# Changing a nanobody against a YCII-related domain-containing protein

The target was a YCII-related domain-containing protein from Actinomycetota.

Target sequence: MKYAMLIYGDDSQWVDLPGEEKVKLRAEEMPRWVALFEELQKADPDVSGHELDGRTTAKVVRVRDGERIVTDGPFAETKEVVGGVFLADLPDLDEAIRLASQIPVAEMGSIEIRPVVQ

Starting nanobody, numbered sequentially along the chain: QVQLVESGGGSVQAGGSLRLSCAASGKTFEIFYMGWFRQAPGKEREGVAALLADGTYSYYADSVKGRFTVSLDNAKNTVYLQMNSLKPEDTALYYCAASRNLIGINLKPDQYGYWGQGTQVTVSA

The two are predicted to dock like this:
């Protein structure tokens, strides 16, 4: 079954760091990300994953009474915002949960798992 | 914005060597990965090698392991691909690519947002 894994994290502590420092901090996580992606590719060779840019790049669009309303920032006022997504065809929900628990962000943020309607 | 310029392509006989270079300029501090891809006529673009922008980790396609080496010169913002023991099937247009994406080192083209224009490598029997 295909699952979406939505990665939620708090990026507020990272937004002001110099880019070279961000690369160093994220490089410490890279072996875990590499191992995870290798497992995902074994389960689904067509797995896709995308990192989203930071919350300050977000736009929210609504239409109310025929009027388009555009606001900055994520939809909800929360510390955790969606920062990435995997789409993977996995054997069952238990395997999806096992793999999601290996996502480094899961230790400080949250991973939401939902079946894709097919 | 990041710009990538490849160089070092050319023609070589089987068993020979070439060294490709990729010079990066612009907002290079945003780049997590740099990689090399290739495309032969009538084929899909395929990943060859990739490394973290700080040079601490690298990844290779199985078809080039032991023959190709990717490396980084931070002082020049330049990534190299040393290609040894070249075979006719290595003939392709070689592209340098760069990614701001954190999610794993991989050799899939859709993970890379910045691309060079390519440099031709031709290996004759």
């Amino acid at each position: 079954m295909k699952y979406a894994m939505l990665i939620y994290g708090d990026d507020s502590q990272w937004v002001d760091l110099p880019g070279e420092e961000k690369v160093k901090l994220r490089a410490e996580e890279m072996p875990r990300w590499v191992a995870l992606f290798e497992e995902l590719q074994k389960a689904d060779p067509d797995v896709s994953g995308h990192e989203l840019d930071g919350r300050t790049t977000a736009k929210v669009v609504r239409v109310r009474d025929g009027e388009r309303i555009v606001t900055d920032g994520p939809f909800a006022e929360t510390k955790e915002v969606v920062g990435g997504v995997f789409l993977a065809d996995l054997p069952d929900l238990d395997e999806a949960i096992r793999l999601a628990s290996q996502i480094p962000v899961a230790e400080m943020g949250s991973i939401e798992i939902r079946p894709v309607v097919q | 914005q990041v710009q990538l310029v490849e160089s070092g392509g050319g023609s070589v006989q089987a068993g020979g060597s070439l060294r490709l270079s990729c010079a990066a300029s612009g907002k290079t501090f945003e780049i997590f990965y740099m990689g090399w891809f290739r495309q032969a006529p009538g084929k899909e673009r395929e990943g060859v090698a990739a490394l973290l922008a700080d040079g601490t980790y690298s990844y290779y396609a199985d078809s080039v392991k032991g023959r190709f080496t990717v490396s980084l010169d931070n002082a020049k913002n330049t990534v190299y691909l040393q290609m040894n023991s070249l075979k006719p099937e290595d003939t392709a247009l070689y592209y340098c690519a760069a990614s701001r994406n954190l999610i794993g080192i991989n050799l899939k083209p859709d993970q890379y947002g910045y691309w060079g224009q390519g440099t031709q490598v031709t290996v004759s029997a």

All structures and outcomes here were predicted, and none was measured.

## Candidate 1: Y57E + I103P

In the starting binder, Y57 in CDR2 rested on target V34, while I103 in CDR3 lay against target W33, H50, E51 and F86. With both replaced, the candidate scored below the start, which remained the running best. It could not be placed reliably on the target, so its contacts offered no explanation.

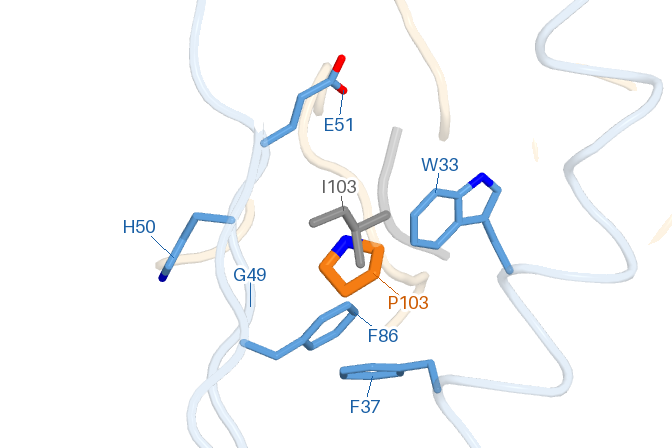
I103P near target W33, H50, E51 and F86, with the old side chain gray, the new one orange and target residues blue. Here and below, any dashes link polar atoms that lie close in one sampled model; only those that persist from model to model count as bonds in the text.

## Candidate 2: N106W + K108Y

In CDR3, N106 had touched target F37, and K108 had hydrogen-bonded to the backbone of target P45. The predicted effect of two aromatic replacements was about neutral, and neither was kept. W106 met target M30 instead, Y108 preserved the backbone bond, and binder I105 reached target S48. The extra bulk apparently rearranged contacts without improving them.

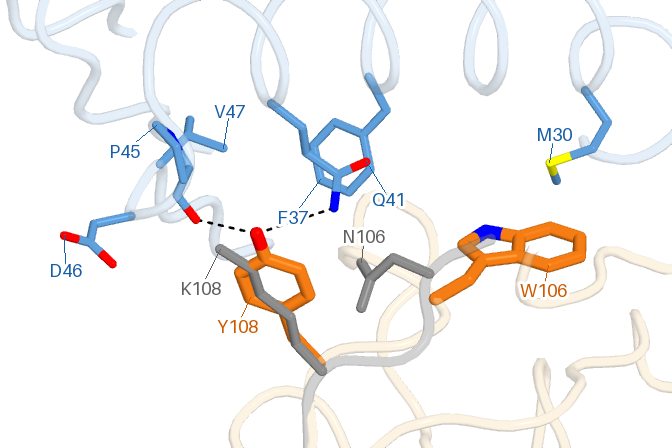
N106W and K108Y with target M30, F37 and P45.

## Candidate 3: L102F

L102 in CDR3 sat against target R26, M30 and W33, its backbone hydrogen-bonded to target E51. With phenylalanine there, the design was predicted to bind far better and became the running best.

F102 kept the same partners, but its neighbours adjusted. Binder N101 gained a bond to the target E51 backbone, binder I103 and I105 reached target G84 and Q41 respectively, and binder N106 left target F37. A broad, flat ring suits methionine and tryptophan surfaces, so it probably filled this site more fully and helped seat the loop.

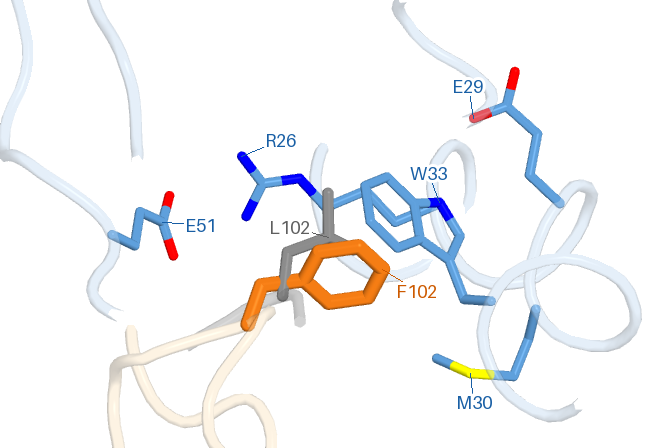
L102F among target R26, M30, W33 and E51.

## Candidate 4: I103L + Y112F

I103 now contacted target W33, G49, H50, E51, G84 and F86, whereas Y112, also in CDR3, had no lasting partner. This pair scored far above the running best and was carried forward.

L103 retained those contacts and added target W14. Binder Y57 gained target F37 and E38 and a hydrogen bond to Q41, while binder I105 and K108 lost target S48 and P45. Leucine branches farther from the backbone than isoleucine and may have fitted better against the target's strands, although neither change was tested alone.

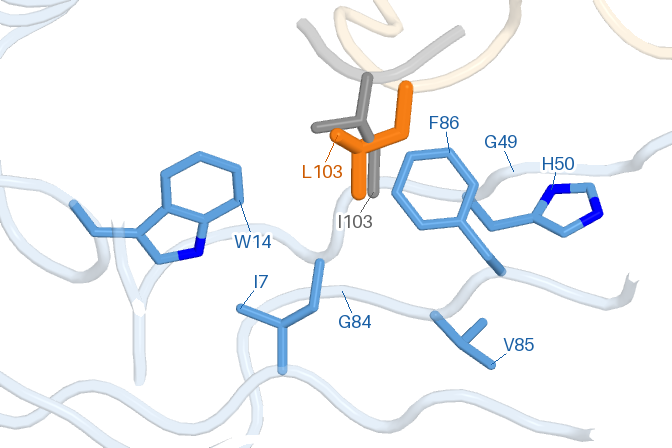
I103L beside target W14, G49, H50, G84 and F86.

## Candidate 5: I105V

I105 in CDR3 nestled among target F37, L40, Q41 and V47, with a backbone hydrogen bond to Q41. Shortening it had a negative predicted effect, so isoleucine stayed. V105 kept the bond but packed only against target F37 and V47, and binder Y57 and N106 also lost contacts. The missing carbon probably left this hydrophobic patch underfilled.

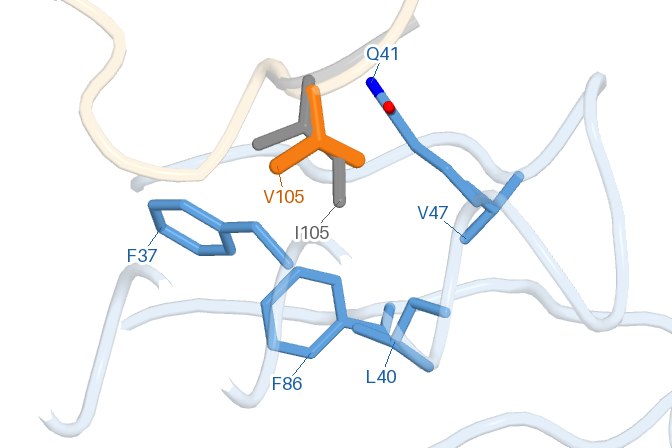
I105V facing target F37, L40, Q41 and V47.

## Candidate 6: Y57G + F102L

Y57 had covered V34, F37, E38 and Q41 on a target helix, and F102 had touched target R26, M30, W33 and F37. Without the two rings, the candidate scored far below the running best and was dropped. G57 made no stable contact, and L102 lost target R26 and F37. The result agreed with the earlier preference for F102, though each change's share was unknown.

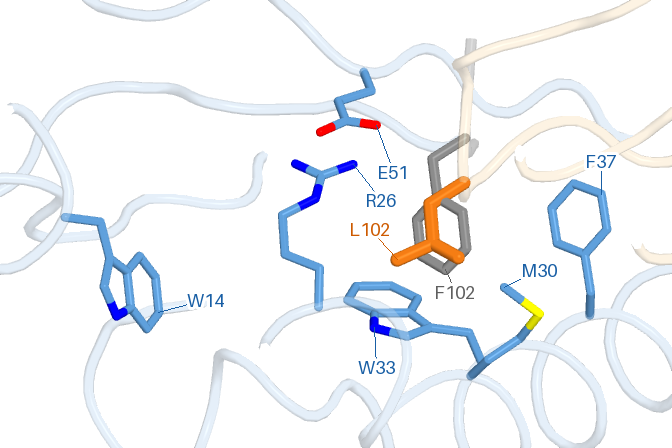
F102L with target R26, M30, W33 and F37.

## Candidate 7: N101E + I105L

N101 in CDR3 had hydrogen-bonded to the backbone of target G49 and E51, while I105 occupied the patch around target F37 and V47. The candidate was predicted to bind far worse and was set aside.

The binder shifted, with E101 bonding to target H50 and L105 moving to target M30 and V34. Asparagine can both donate and accept hydrogen bonds, whereas charged glutamate only accepts, which may have broken the pairing with the strand. Leucine's different shape could also have contributed.

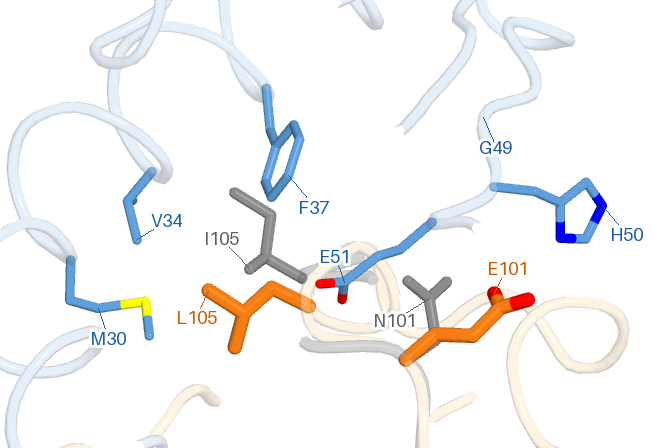
N101E and I105L near target M30, V34 and H50, with the old binder laid onto the new pose.

## Candidate 8: Y59G

Y59 in CDR2 leaned on target Q41. Glycine here scored below the running best and was not kept. That contact disappeared, and binder Y57 lost target F37, suggesting that the tyrosine both touched the helix and supported its neighbour.

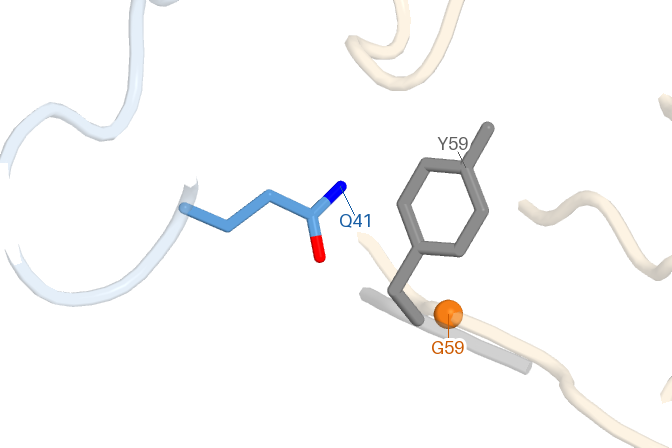
Y59G next to target Q41.

## Candidate 9: L103I + I105F

L103 had lain against target W14, W33 and the strands, and I105 against target F37, L40, Q41 and V47. The predicted effect was strongly negative, leaving the running best unchanged. I103 lost target W14, F105 packed only against target F37, and binder Y57 lost target F37 and Q41. Both replacements were hydrophobic, so shape was the likelier problem.

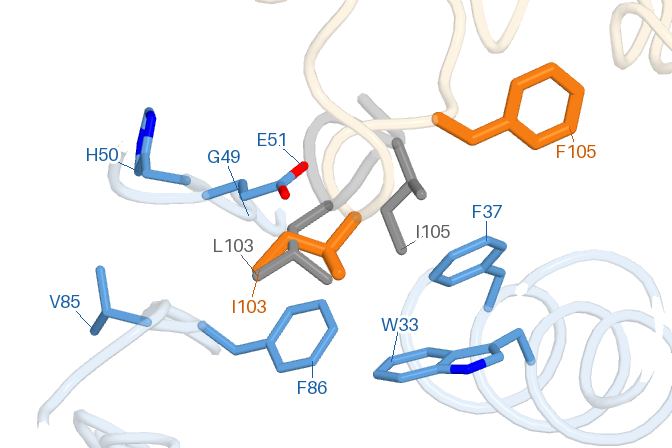
L103I and I105F with target W33, F37, H50 and F86.

## Candidate 10: Y33F + Y57W

Y33 in CDR1 only grazed target F37, while Y57 lay along the helix and hydrogen-bonded to target Q41. The candidate was predicted to bind better and became the running best.

F33 remained marginal. W57 covered the same target residues, V34, F37, E38 and Q41, but bonded to E38 instead, and binder I105 stopped packing against target Q41. Tryptophan's wider ring and its NH donor plausibly suited this partly hydrophobic, partly acidic surface, but the two changes were not separated.

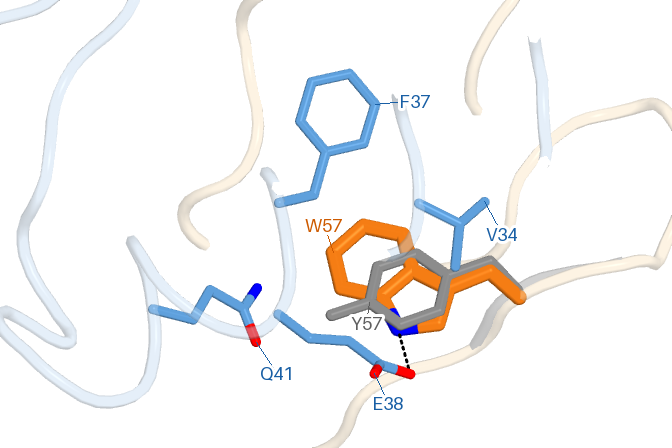
Y57W along target V34, F37, E38 and Q41.

## Candidate 11: I105F

I105 now touched target F37, L40 and V47 and still bonded through its backbone to target Q41. Phenylalanine scored below the running best and was discarded. It added packing with target Q41 and F86, but the backbone bond vanished and binder Y59 lost target Q41. The ring may have been too bulky to let the loop sit close.

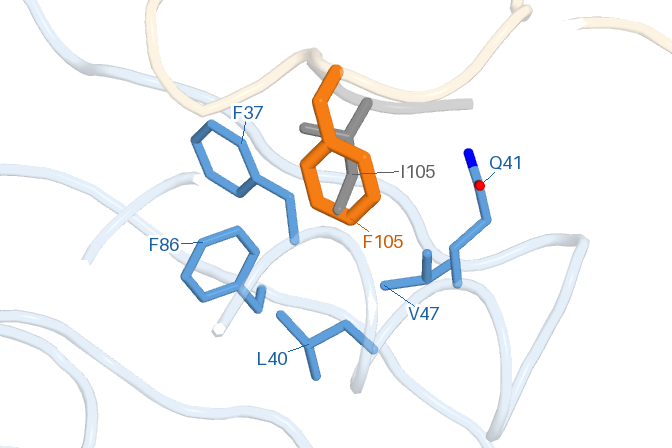
I105F among target F37, L40, Q41, V47 and F86.

## Candidate 12: F32Y + L103K

F32 in CDR1 had rested on target V23 and R26, and L103 on target I7, W33, G49, H50, E51, G84 and F86. Predicted binding was far worse, and neither change was retained. Y32 kept only target V23, while K103 traded all its packing for backbone hydrogen bonds with target W33 and E51. A charge was probably costly in this largely nonpolar pocket.

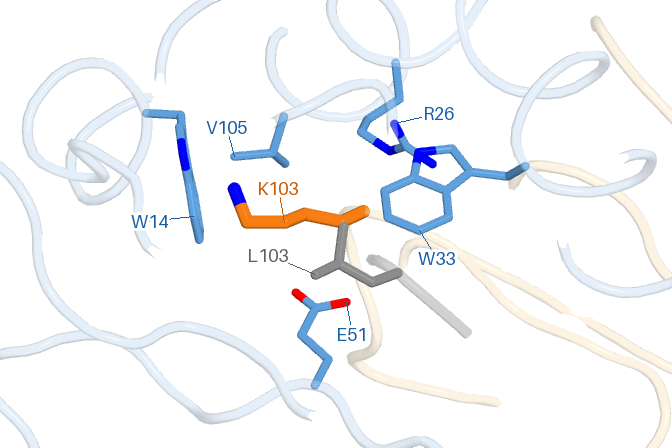
L103K near target W14, W33 and E51, with the old binder laid onto the new pose.

## Candidate 13: I105V

Valine was tried again, now alongside binder F33 and W57, where I105 touched target F37, L40 and V47. The predicted effect was negative, so the running best stood. V105 kept its backbone bond but lost target L40 and V47, again suggesting too short a reach.

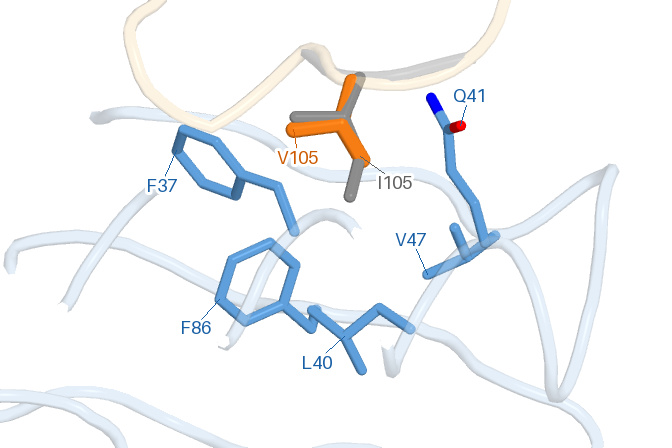
I105V beside target F37, L40 and V47.

## Candidate 14: E30I + N101T

E30 in CDR1 had only brushed target G19 and V23, whereas N101 bonded to the backbone of target G49 and E51. This candidate scored far below the running best and was dropped. In a shifted pose, I30 had no stable partner and T101 contacted only target E51, with a hydrogen bond. Threonine may have been too short to bridge both backbone sites, though its effect was not isolated.

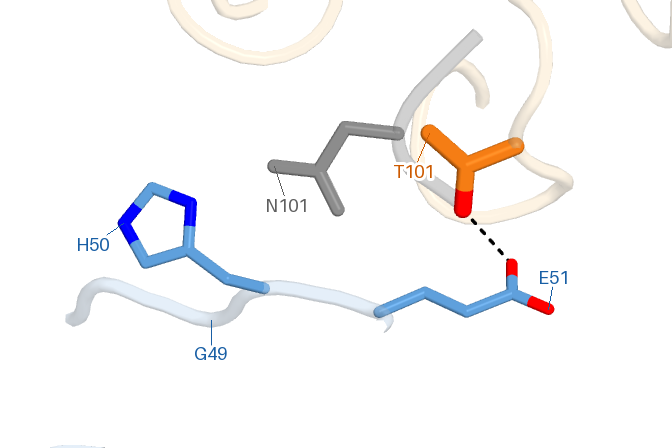
N101T opposite target G49, H50 and E51.

## Candidate 15: R100V + L103F

R100 in CDR3 made glancing contact with target E51, and L103 occupied the pocket between target W33 and the strands. The pair had a large negative predicted effect and was not adopted. V100 found no partner, and F103 lost only target G84. These small differences did not explain the result; crowding or the lost positive charge might have mattered.

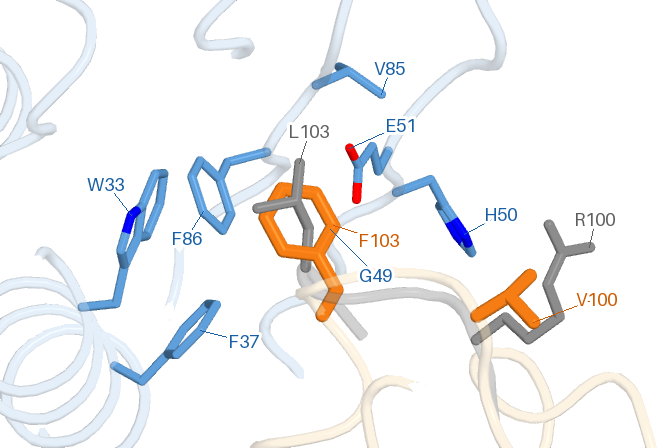
R100V and L103F with target W33, H50, E51 and F86.

## Candidate 16: F32P

F32 lay against target V23 and R26. With proline, the candidate scored about level with the running best, which was retained. P32 made no lasting contact, while binder N101 gained target H50 and binder L103 lost target I7. The ring at position 32 apparently contributed little.

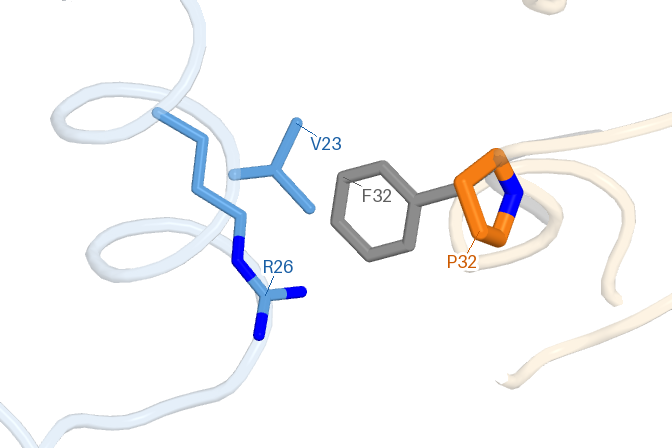
F32P near target V23 and R26.

## The overall best and what the target wants

Candidate 10 was the overall best, carrying Y33F + Y57W + L102F + I103L + Y112F. It was predicted to bind far better than the start, with a confidently modelled interface.

Final sequence: QVQLVESGGGSVQAGGSLRLSCAASGKTFEIFFMGWFRQAPGKEREGVAALLADGTWSYYADSVKGRFTVSLDNAKNTVYLQMNSLKPEDTALYYCAASRNFLGINLKPDQFGYWGQGTQVTVSA

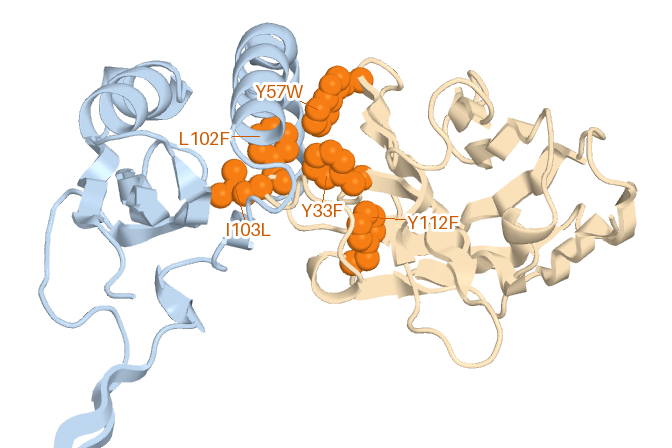
The final complex, with the target pale blue, the binder pale orange and side chains that differ from the start as orange spheres.

The predictions favored a closely fitted hydrophobic CDR3: phenylalanine at 102 against target M30 and W33, leucine at 103 against the strands, and isoleucine at 105 among target F37, L40 and V47. Beside these, they favored asparagine at 101 for pairing with the target backbone, and aromatic W57 and Y59 in CDR2 along the helix. Single changes supported the choices at 59, 102 and 105; the others rested on paired changes.

Binder positions 32, 106 and 108 tolerated the replacements tried. The predictions disfavored shrinking or enlarging 105 and stripping the ring from 59. They also went against pairs that replaced N101, removed the ring at 57, or put a charge, proline or phenylalanine at 103.